# Editing an antibody Fv against 3-dehydroquinate dehydratase

The binder, an antibody Fv, covered a loop-rich surface of 3-dehydroquinate dehydratase, an enzyme of the shikimate pathway. That surface combined exposed backbone, several arginines and a group of aromatic side chains, with short helices along its border. All structures and outcomes here came from computational prediction, so real binding may differ.

Target sequence: MKILVLNGPNLGRLGTREPEIYGHTTHADLVALCEQTGKDLGVDVEVRQTNHEGEMIGWLHEAADDRIPVVLNAAAWTHYSVAVADACGMLTAPLVEVHISNVHKREDFRQHSYISAVASGVIVGLGVQGYPLAIRWLAER

Starting Fv: VH: QVQLQQSGAELVKPGASVKISCKASGYTFTYDEMNWVKQRPGKGLEWIGQIILYNGNTNYNGKFKGKATLTADKSSSTAYMQFSSLTSEDSAVYFCARAEIDDGSALDYWGQGTTLTVSS VL: DIQMTQTTSSLSASLGDRVSISCRASQDIDNILNWYQQKPDGTVKLLIHYASFLVSGVPSRFSGSGFGTDYSLTITNLEQEDIATYFCQQRFDYPFTFGAGTKLEIK

Computed backbone of the complex, before any changes:
């Protein structure tokens, strides 16, 4: 079983842990968490991140074609992209929407999600632990 | 109501250090990025860096790496920016500004600014 | 670094006019662009996020448009309170750079 974890804009820039290492490798820590969760559950987890809407849409089409379940944090596209939401609607396996923050405690524009309308479930406000929870649900269904 | 209240104006000598504070209220000080922006007269706005409050990690503009140090204290809902080895080029207004960690696209609330004057 | 260019440094217009402020990126930034207003007293507010999405509470006479490298902020029916400096900012990649600003004055 394969699960695809897709992260939208700026999620590759979660900051630097060490002063001597530049760049934004906290996405690498998230990748490691997701991959380890997959190993613990006996599933193949692949993590991708992009700031480009067209690339995200292409990945969602790939997942639809191959019947791959998706964990999606669409980041800014959550609130703005009908195109990403339409691509999510083409999926042939479940989609779990994830947000690190609780978007429902934010400004009213952040409370609207185009993705929630087509998602099988939504996890918000649990930090990065939302990702292992989504992966587990997909793996054990 | 989200508010960011910065510490007051600073007048310091070259070579000194200064620490500017930014106290947040009206929201949960955990899942944000606190950004810092420099404005010199006639020079526009420069992004200095950010601290990601969820994990304490930082991202710096390379121009300010080693000059500015960003920290936060969750218990007091306060972010800090410390400068070292100040020169006259550091005289500016400094803003803190908030963004959401997994929306990341905008600085939606700004502090009032802190004027730093470095003079002999 | 991604350069953000606002070629017009200052702009004069009359009350009720329509103005557009341009912002050009040195590369494609996929609409990850924000507009800010800085009033003469120094206060800064977010107006537009993700190139074209108006922030709640901002008057509907403000709008944003563009794609790729070319973006604009449009203000219709100019009012006295619109006297400010307007900055674009990309947040596509570090460092998150700003345009130099466009100062709007009303005659």

HC and LC mark the binder's heavy and light chains, numbered sequentially along each chain rather than by an antibody scheme. Residues without either label belong to the target. Each design was compared with the best one so far, called the template.

## HC Asp108Gln

HC Asp108Gln was predicted to weaken binding greatly. This CDR-H3 aspartate had formed a salt bridge with Arg110 while lying near the like-charged Glu107. The variant had no reliable pose, so its contacts could not be read. Glutamine is polar but neutral, and losing the attraction to Arg110 plausibly cost more than was gained by easing repulsion from Glu107.

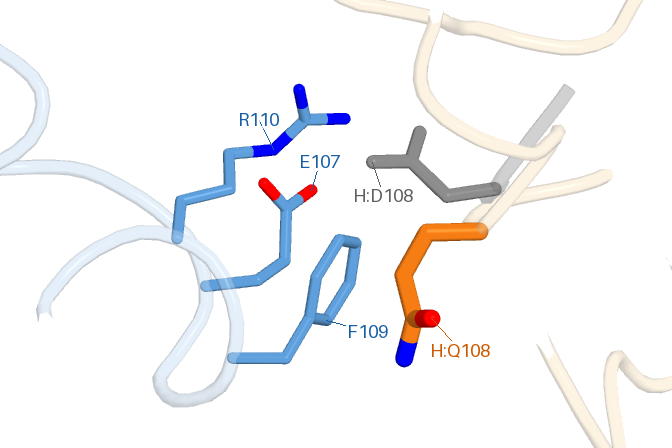
HC Asp108Gln is shown near Glu107, Phe109 and Arg110, with the old side chain gray, the new one orange and target residues blue. Dashes in these pictures mark polar contacts in a single prediction; only those that persist from model to model count as bonds in the text.

## HC Tyr31Leu and HC Asp103Val

With HC Tyr31Leu and HC Asp103Val together, predicted binding was sharply reduced. HC Tyr31, in CDR-H1, had rested against Ile100 and Ser101 and hydrogen bonded to the Gly125 backbone. HC Asp103, in CDR-H3, had touched His79 and formed a salt bridge with Arg110. Neither aliphatic replacement could supply those polar interactions. No dependable pose emerged, and the blame could not be divided between the edits.

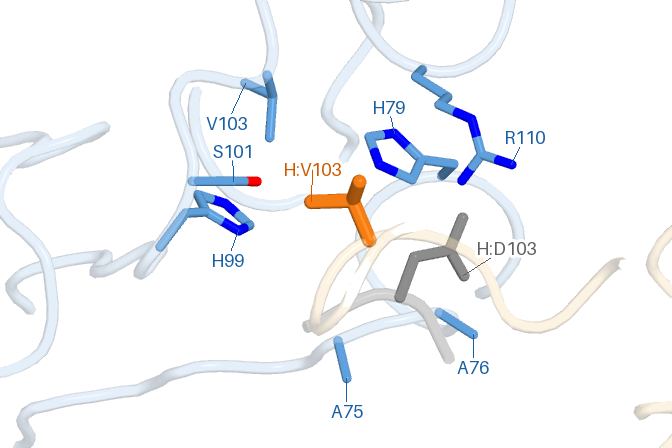
HC Asp103Val is shown with target residues including His79, His99 and Arg110.

## HC Asp103Tyr

On its own, HC Asp103Tyr was computed to be highly unfavorable, again leaving the pose uncertain. Tyrosine can hydrogen bond, but it is bulky and cannot replace the charge that had paired with Arg110. As both valine and tyrosine appeared in much poorer designs, a small acidic side chain seemed the best fit here.

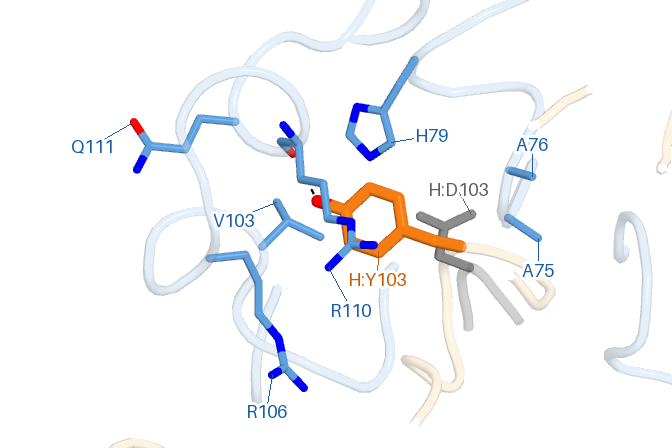
HC Asp103Tyr is shown with target residues including His79, Arg106 and Arg110.

## HC Asp32Glu and HC Asn59Leu

The predicted effect of HC Asp32Glu with HC Asn59Leu was negative. HC Asp32, in CDR-H1, had paired with Arg106, and glutamate kept that charge on a longer arm. HC Asn59, in CDR-H2, had hydrogen bonded to the Arg13 backbone, which a leucine side chain cannot do. Either change could have mattered, and the model offered no trustworthy pose to distinguish them.

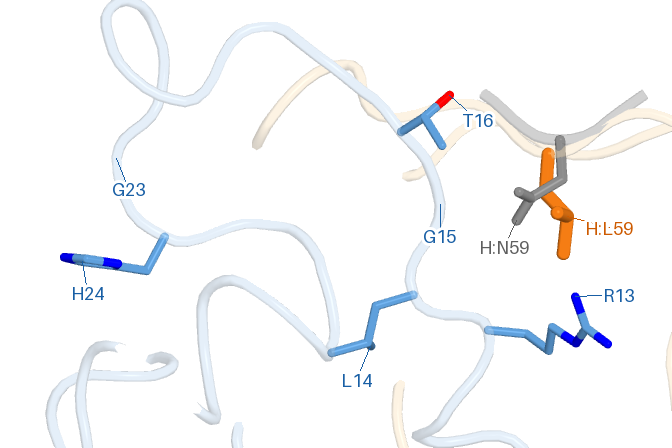
HC Asn59Leu is shown beside Arg13, Leu14, Gly15 and Thr16.

## LC His49Ile

LC His49Ile improved predicted binding, and this design became the template. The histidine, a framework residue just before CDR-L2, had lain against Tyr80 and Phe109 and hydrogen bonded to Tyr80. Isoleucine gave up the bond but stayed against both rings, suggesting that this aromatic patch valued a nonpolar partner more than a polar one. Elsewhere, Arg106 lost both its salt bridge with HC Asp32 and its proximity to the like-charged HC Arg98.

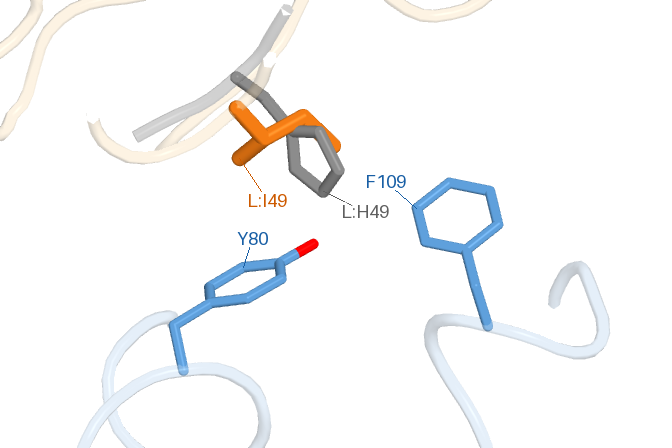
LC His49Ile is shown next to Tyr80 and Phe109.

## HC Glu100Leu and HC Ser105Ile

HC Glu100Leu plus HC Ser105Ile left predicted binding about unchanged, so the template stayed. Within CDR-H3, HC Leu100 replaced the glutamate's salt bridge to Arg106 with packing against Arg106 and Arg110. HC Ile105 reached Ala76, where serine had made no steady contact, and HC Asp103 gained packing and a hydrogen bond with His79. These additions may have offset the lost charge pair.

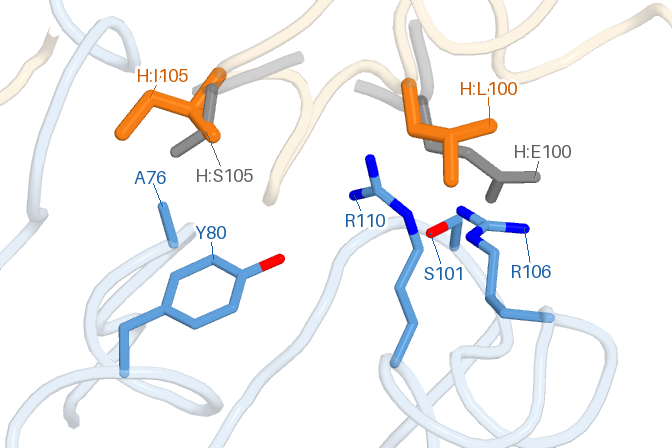
HC Glu100Leu and HC Ser105Ile are shown with Ala76, Tyr80, Ser101, Arg106 and Arg110.

## HC Tyr54Phe

HC Tyr54Phe was about level with the template by the score and was not kept. The CDR-H2 tyrosine had contacted Ile100, Gly127 and Val128 and hydrogen bonded to the Val128 backbone. Phenylalanine lost that bond and settled against Leu14 and Val128. The hydroxyl therefore appeared dispensable while a ring still covered this hydrophobic spot.

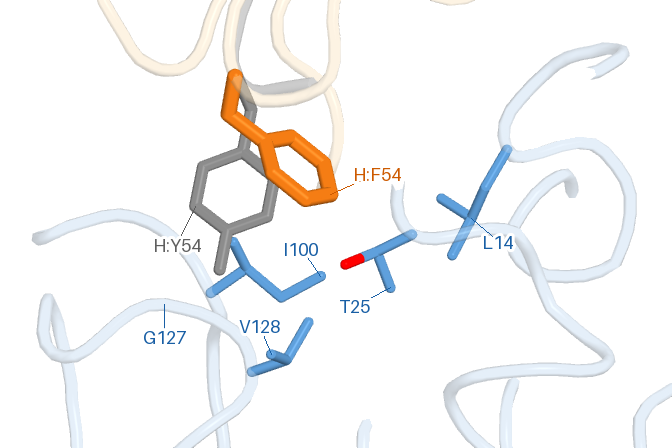
HC Tyr54Phe is shown among Leu14, Thr25, Ile100, Gly127 and Val128.

## HC Asn59Leu and HC Asp108Phe

Combining HC Asn59Leu with HC Asp108Phe had a strongly negative predicted effect, and the complex could not be placed with confidence. In this template HC Asn59 only grazed Arg13, Gly15 and Thr16, whereas HC Asp108 still held its salt bridge to Arg110. Given the earlier glutamine result, removing that acid was the likelier cause, although the leucine had also appeared in a poorer design.

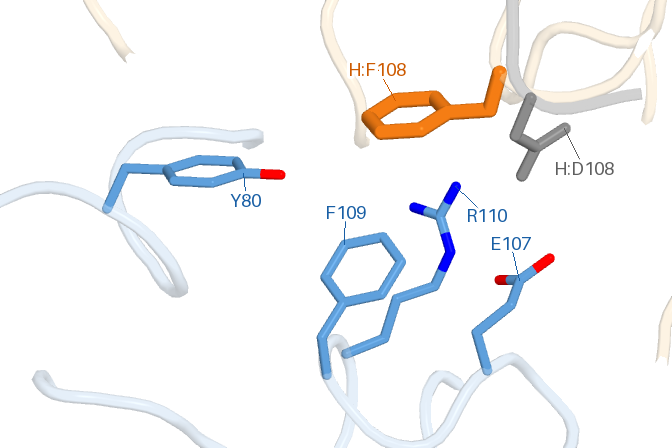
HC Asp108Phe is shown near Tyr80, Glu107, Phe109 and Arg110.

## LC Ile32Leu and LC Arg91Leu

The design carrying LC Ile32Leu and LC Arg91Leu was superior by the score and became the template. In CDR-L1, LC Leu32 kept isoleucine's contact with Pro9 and extended to Asn51. In CDR-L3, LC Leu91 bonded to Asn10 through its backbone, just as arginine had. Closer packing or the removal of a positive charge near an arginine-rich surface might have helped, but neither edit was tested alone.

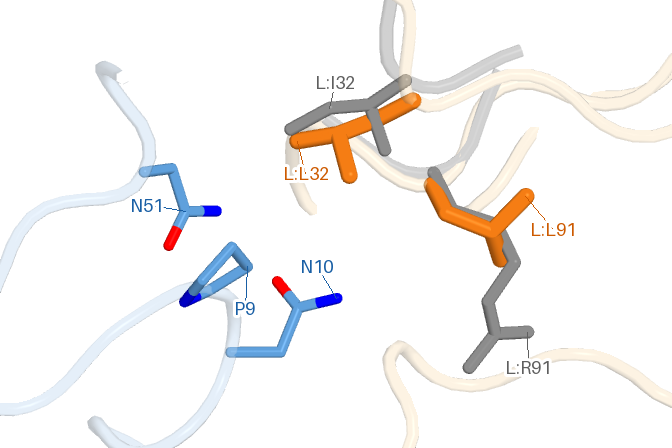
LC Ile32Leu and LC Arg91Leu are shown with Pro9, Asn10 and Asn51.

## HC Tyr31Asp and HC Ile52Phe

HC Tyr31Asp together with HC Ile52Phe was far inferior by the score. HC Asp31 merely brushed Ser101 and Arg106, giving up tyrosine's packing on Ile100 and Ser101 and its bond to the Gly125 backbone. HC Phe52, in CDR-H2, lay against Arg13, Leu14 and Gly15, where isoleucine had only skimmed Arg13.

Neighbors shifted too. HC Tyr54 lost its hold on Gly127 and Val128, while HC Asp32 regained Arg106, HC Arg98 again approached that like charge, and HC Asn57 bonded to the Thr25 backbone. The new contacts apparently could not compensate for disturbing both tyrosine sites, whichever edit was responsible.

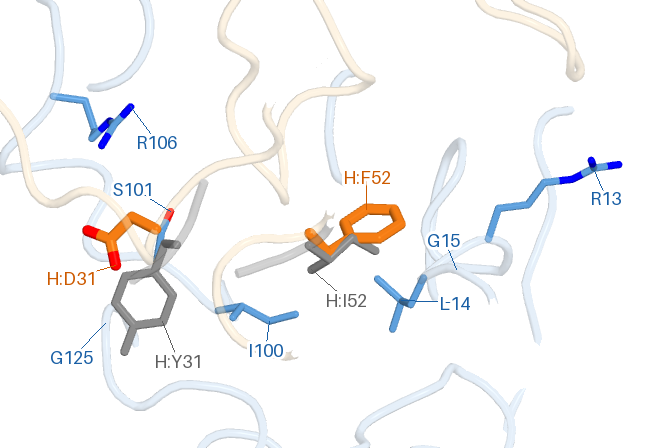
HC Tyr31Asp and HC Ile52Phe are shown with Arg13, Leu14, Gly15, Ile100, Ser101, Arg106 and Gly125.

## HC Asn55Tyr and HC Ile101Tyr

Introducing HC Asn55Tyr and HC Ile101Tyr was predicted to weaken binding substantially. HC Asn55, in CDR-H2, had lightly touched Leu14, Arg17 and Thr26, while HC Ile101, in CDR-H3, had nestled against Leu14 and Ile100. Larger rings may have crowded the space around Leu14, but without a credible pose this remained a guess.

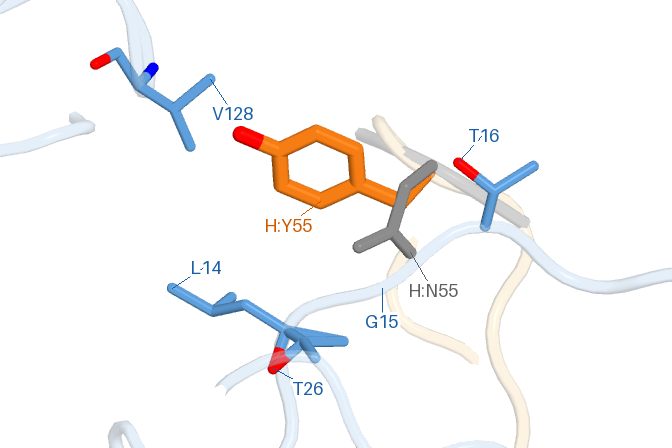
HC Asn55Tyr, laid onto the earlier design's pose, is shown with Leu14, Gly15, Thr16, Thr26 and Val128.

## LC Ile29Val and LC Tyr94His

The pairing of LC Ile29Val and LC Tyr94His was computed to be favorable, and both edits entered the template. Neither side chain at LC position 29, in CDR-L1, made steady target contact. In CDR-L3, LC His94 retained tyrosine's packing on Arg13 and added a hydrogen bond to it, as an uncharged imidazole can. That bond was the visible candidate for the gain, though valine might have contributed through loop shape.

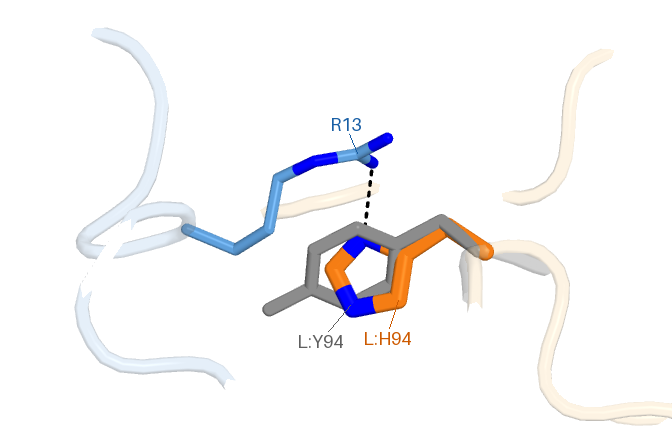
LC Tyr94His is shown beside Arg13.

## HC Gly104Arg and LC Asp30Tyr

Predicted binding fell steeply with HC Gly104Arg and LC Asp30Tyr, and no convincing pose was found. HC Gly104, in CDR-H3, had sat just within reach of Asn10 and Ala76, possibly leaving little room for arginine. LC Asp30, in CDR-L1, had hydrogen bonded to the Glu53 backbone despite their like charges. Crowding, added positive charge or loss of that bond could each have contributed.

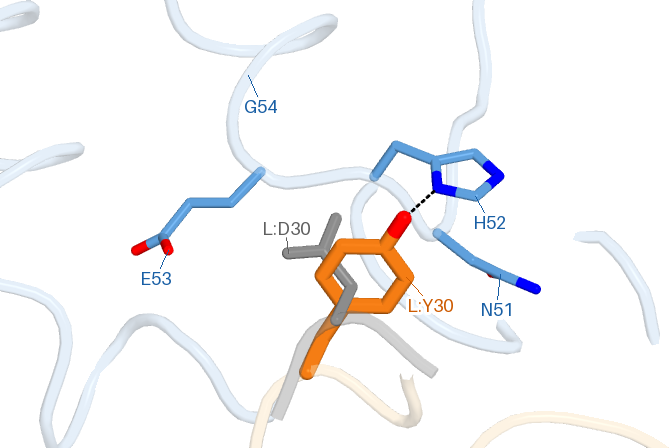
LC Asp30Tyr is shown near Asn51, His52, Glu53 and Gly54.

## HC Glu100Gln and LC Tyr50Met

The predicted effect of HC Glu100Gln with LC Tyr50Met was neutral, and neither was carried forward. HC Gln100 exchanged the Arg106 salt bridge for a hydrogen bond to Arg110. LC Met50, in CDR-L2, lost tyrosine's bonds to Glu53 and Trp77 but still covered Trp77 and Tyr80 and also reached Ala76.

Elsewhere, HC Arg98 paired with Glu107 and HC Asp102 bonded to the Ser101 backbone, while the hydrogen bonds from HC Tyr109 to Glu107 and LC His94 to Arg13 disappeared. Along with the earlier leucine, this suggested that the charge at HC position 100 was replaceable.

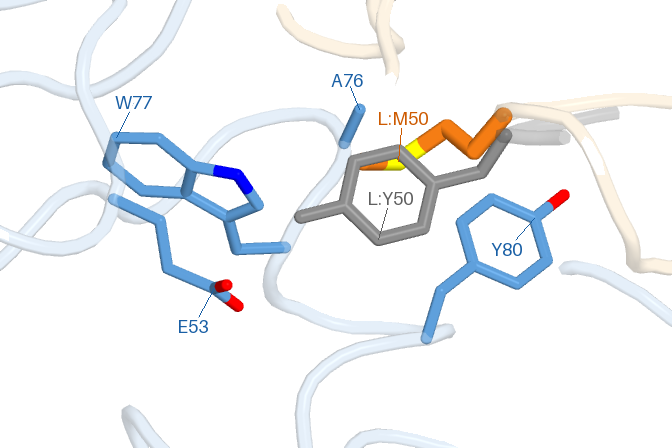
LC Tyr50Met is shown with Glu53, Ala76, Trp77 and Tyr80.

## LC Leu91Tyr and LC Phe92Ile

LC Leu91Tyr and LC Phe92Ile were computed to make little difference, leaving the template in place. These CDR-L3 positions kept their backbone hydrogen bonds to Asn10 and Asn51, respectively. LC Ile92 still touched His52 but no longer packed against Asn51. HC Arg98 gained a salt bridge with Glu107, and HC Asp108 lost its packing on Arg110. The loop's reliance on backbone bonds probably explained its tolerance.

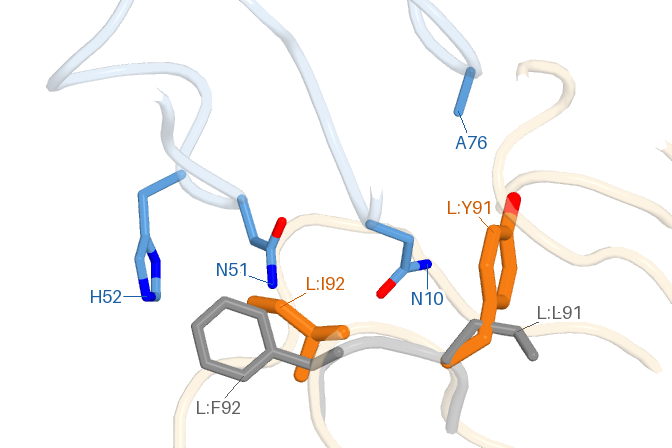
LC Leu91Tyr and LC Phe92Ile are shown with Asn10, Asn51, His52 and Ala76.

## The resulting Fv and what the target wanted

The best design carried LC Ile29Val, Ile32Leu, His49Ile, Arg91Leu and Tyr94His, with the heavy chain unchanged. Its predicted binding was much stronger than that of the starting Fv, and its modelled interface was moderately confident.

Final Fv: VH: QVQLQQSGAELVKPGASVKISCKASGYTFTYDEMNWVKQRPGKGLEWIGQIILYNGNTNYNGKFKGKATLTADKSSSTAYMQFSSLTSEDSAVYFCARAEIDDGSALDYWGQGTTLTVSS VL: DIQMTQTTSSLSASLGDRVSISCRASQDVDNLLNWYQQKPDGTVKLLIIYASFLVSGVPSRFSGSGFGTDYSLTITNLEQEDIATYFCQQLFDHPFTFGAGTKLEIK

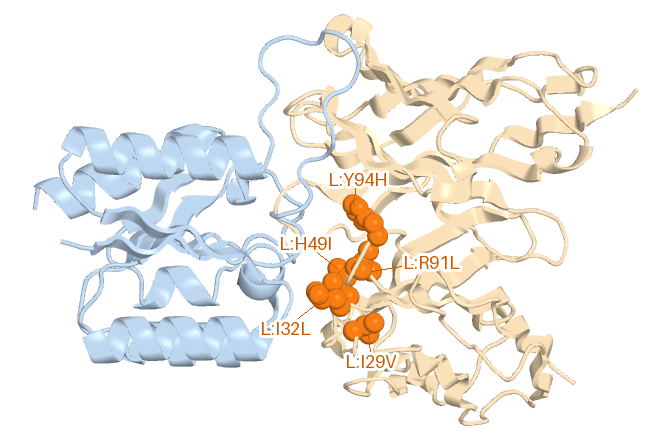
The final complex is shown with the target pale blue, the binder pale orange and side chains that differ from the start as orange spheres.

The predictions favored acids facing Arg106 and Arg110, above all HC Asp103 and HC Asp108, where even single replacements were costly. HC Asp102 also paired with Arg106 and bonded to Asn73, Ile100 and Ser101, but was never varied. HC position 100 accepted neutral side chains in paired edits.

Around Leu14, Ile100 and Val128, the models favored a ring at HC position 54, with or without its hydroxyl, and keeping HC Tyr31 and HC Ile101, although those two were only changed alongside other edits. The patch formed by Trp77, Tyr80 and Phe109 suited nonpolar packing, with isoleucine at LC position 49 and tyrosine or methionine at LC position 50. The favored light chain also placed LC Leu32 against Pro9 and Asn51, LC His94 against Arg13, and the backbone of LC positions 91 and 92 against Asn10 and Asn51.

The predictions argued most clearly against removing the acids at HC positions 103 and 108. More tentatively, they disfavored leucine at HC position 59 and added bulk at HC positions 52, 55, 101 and 104 or LC position 30.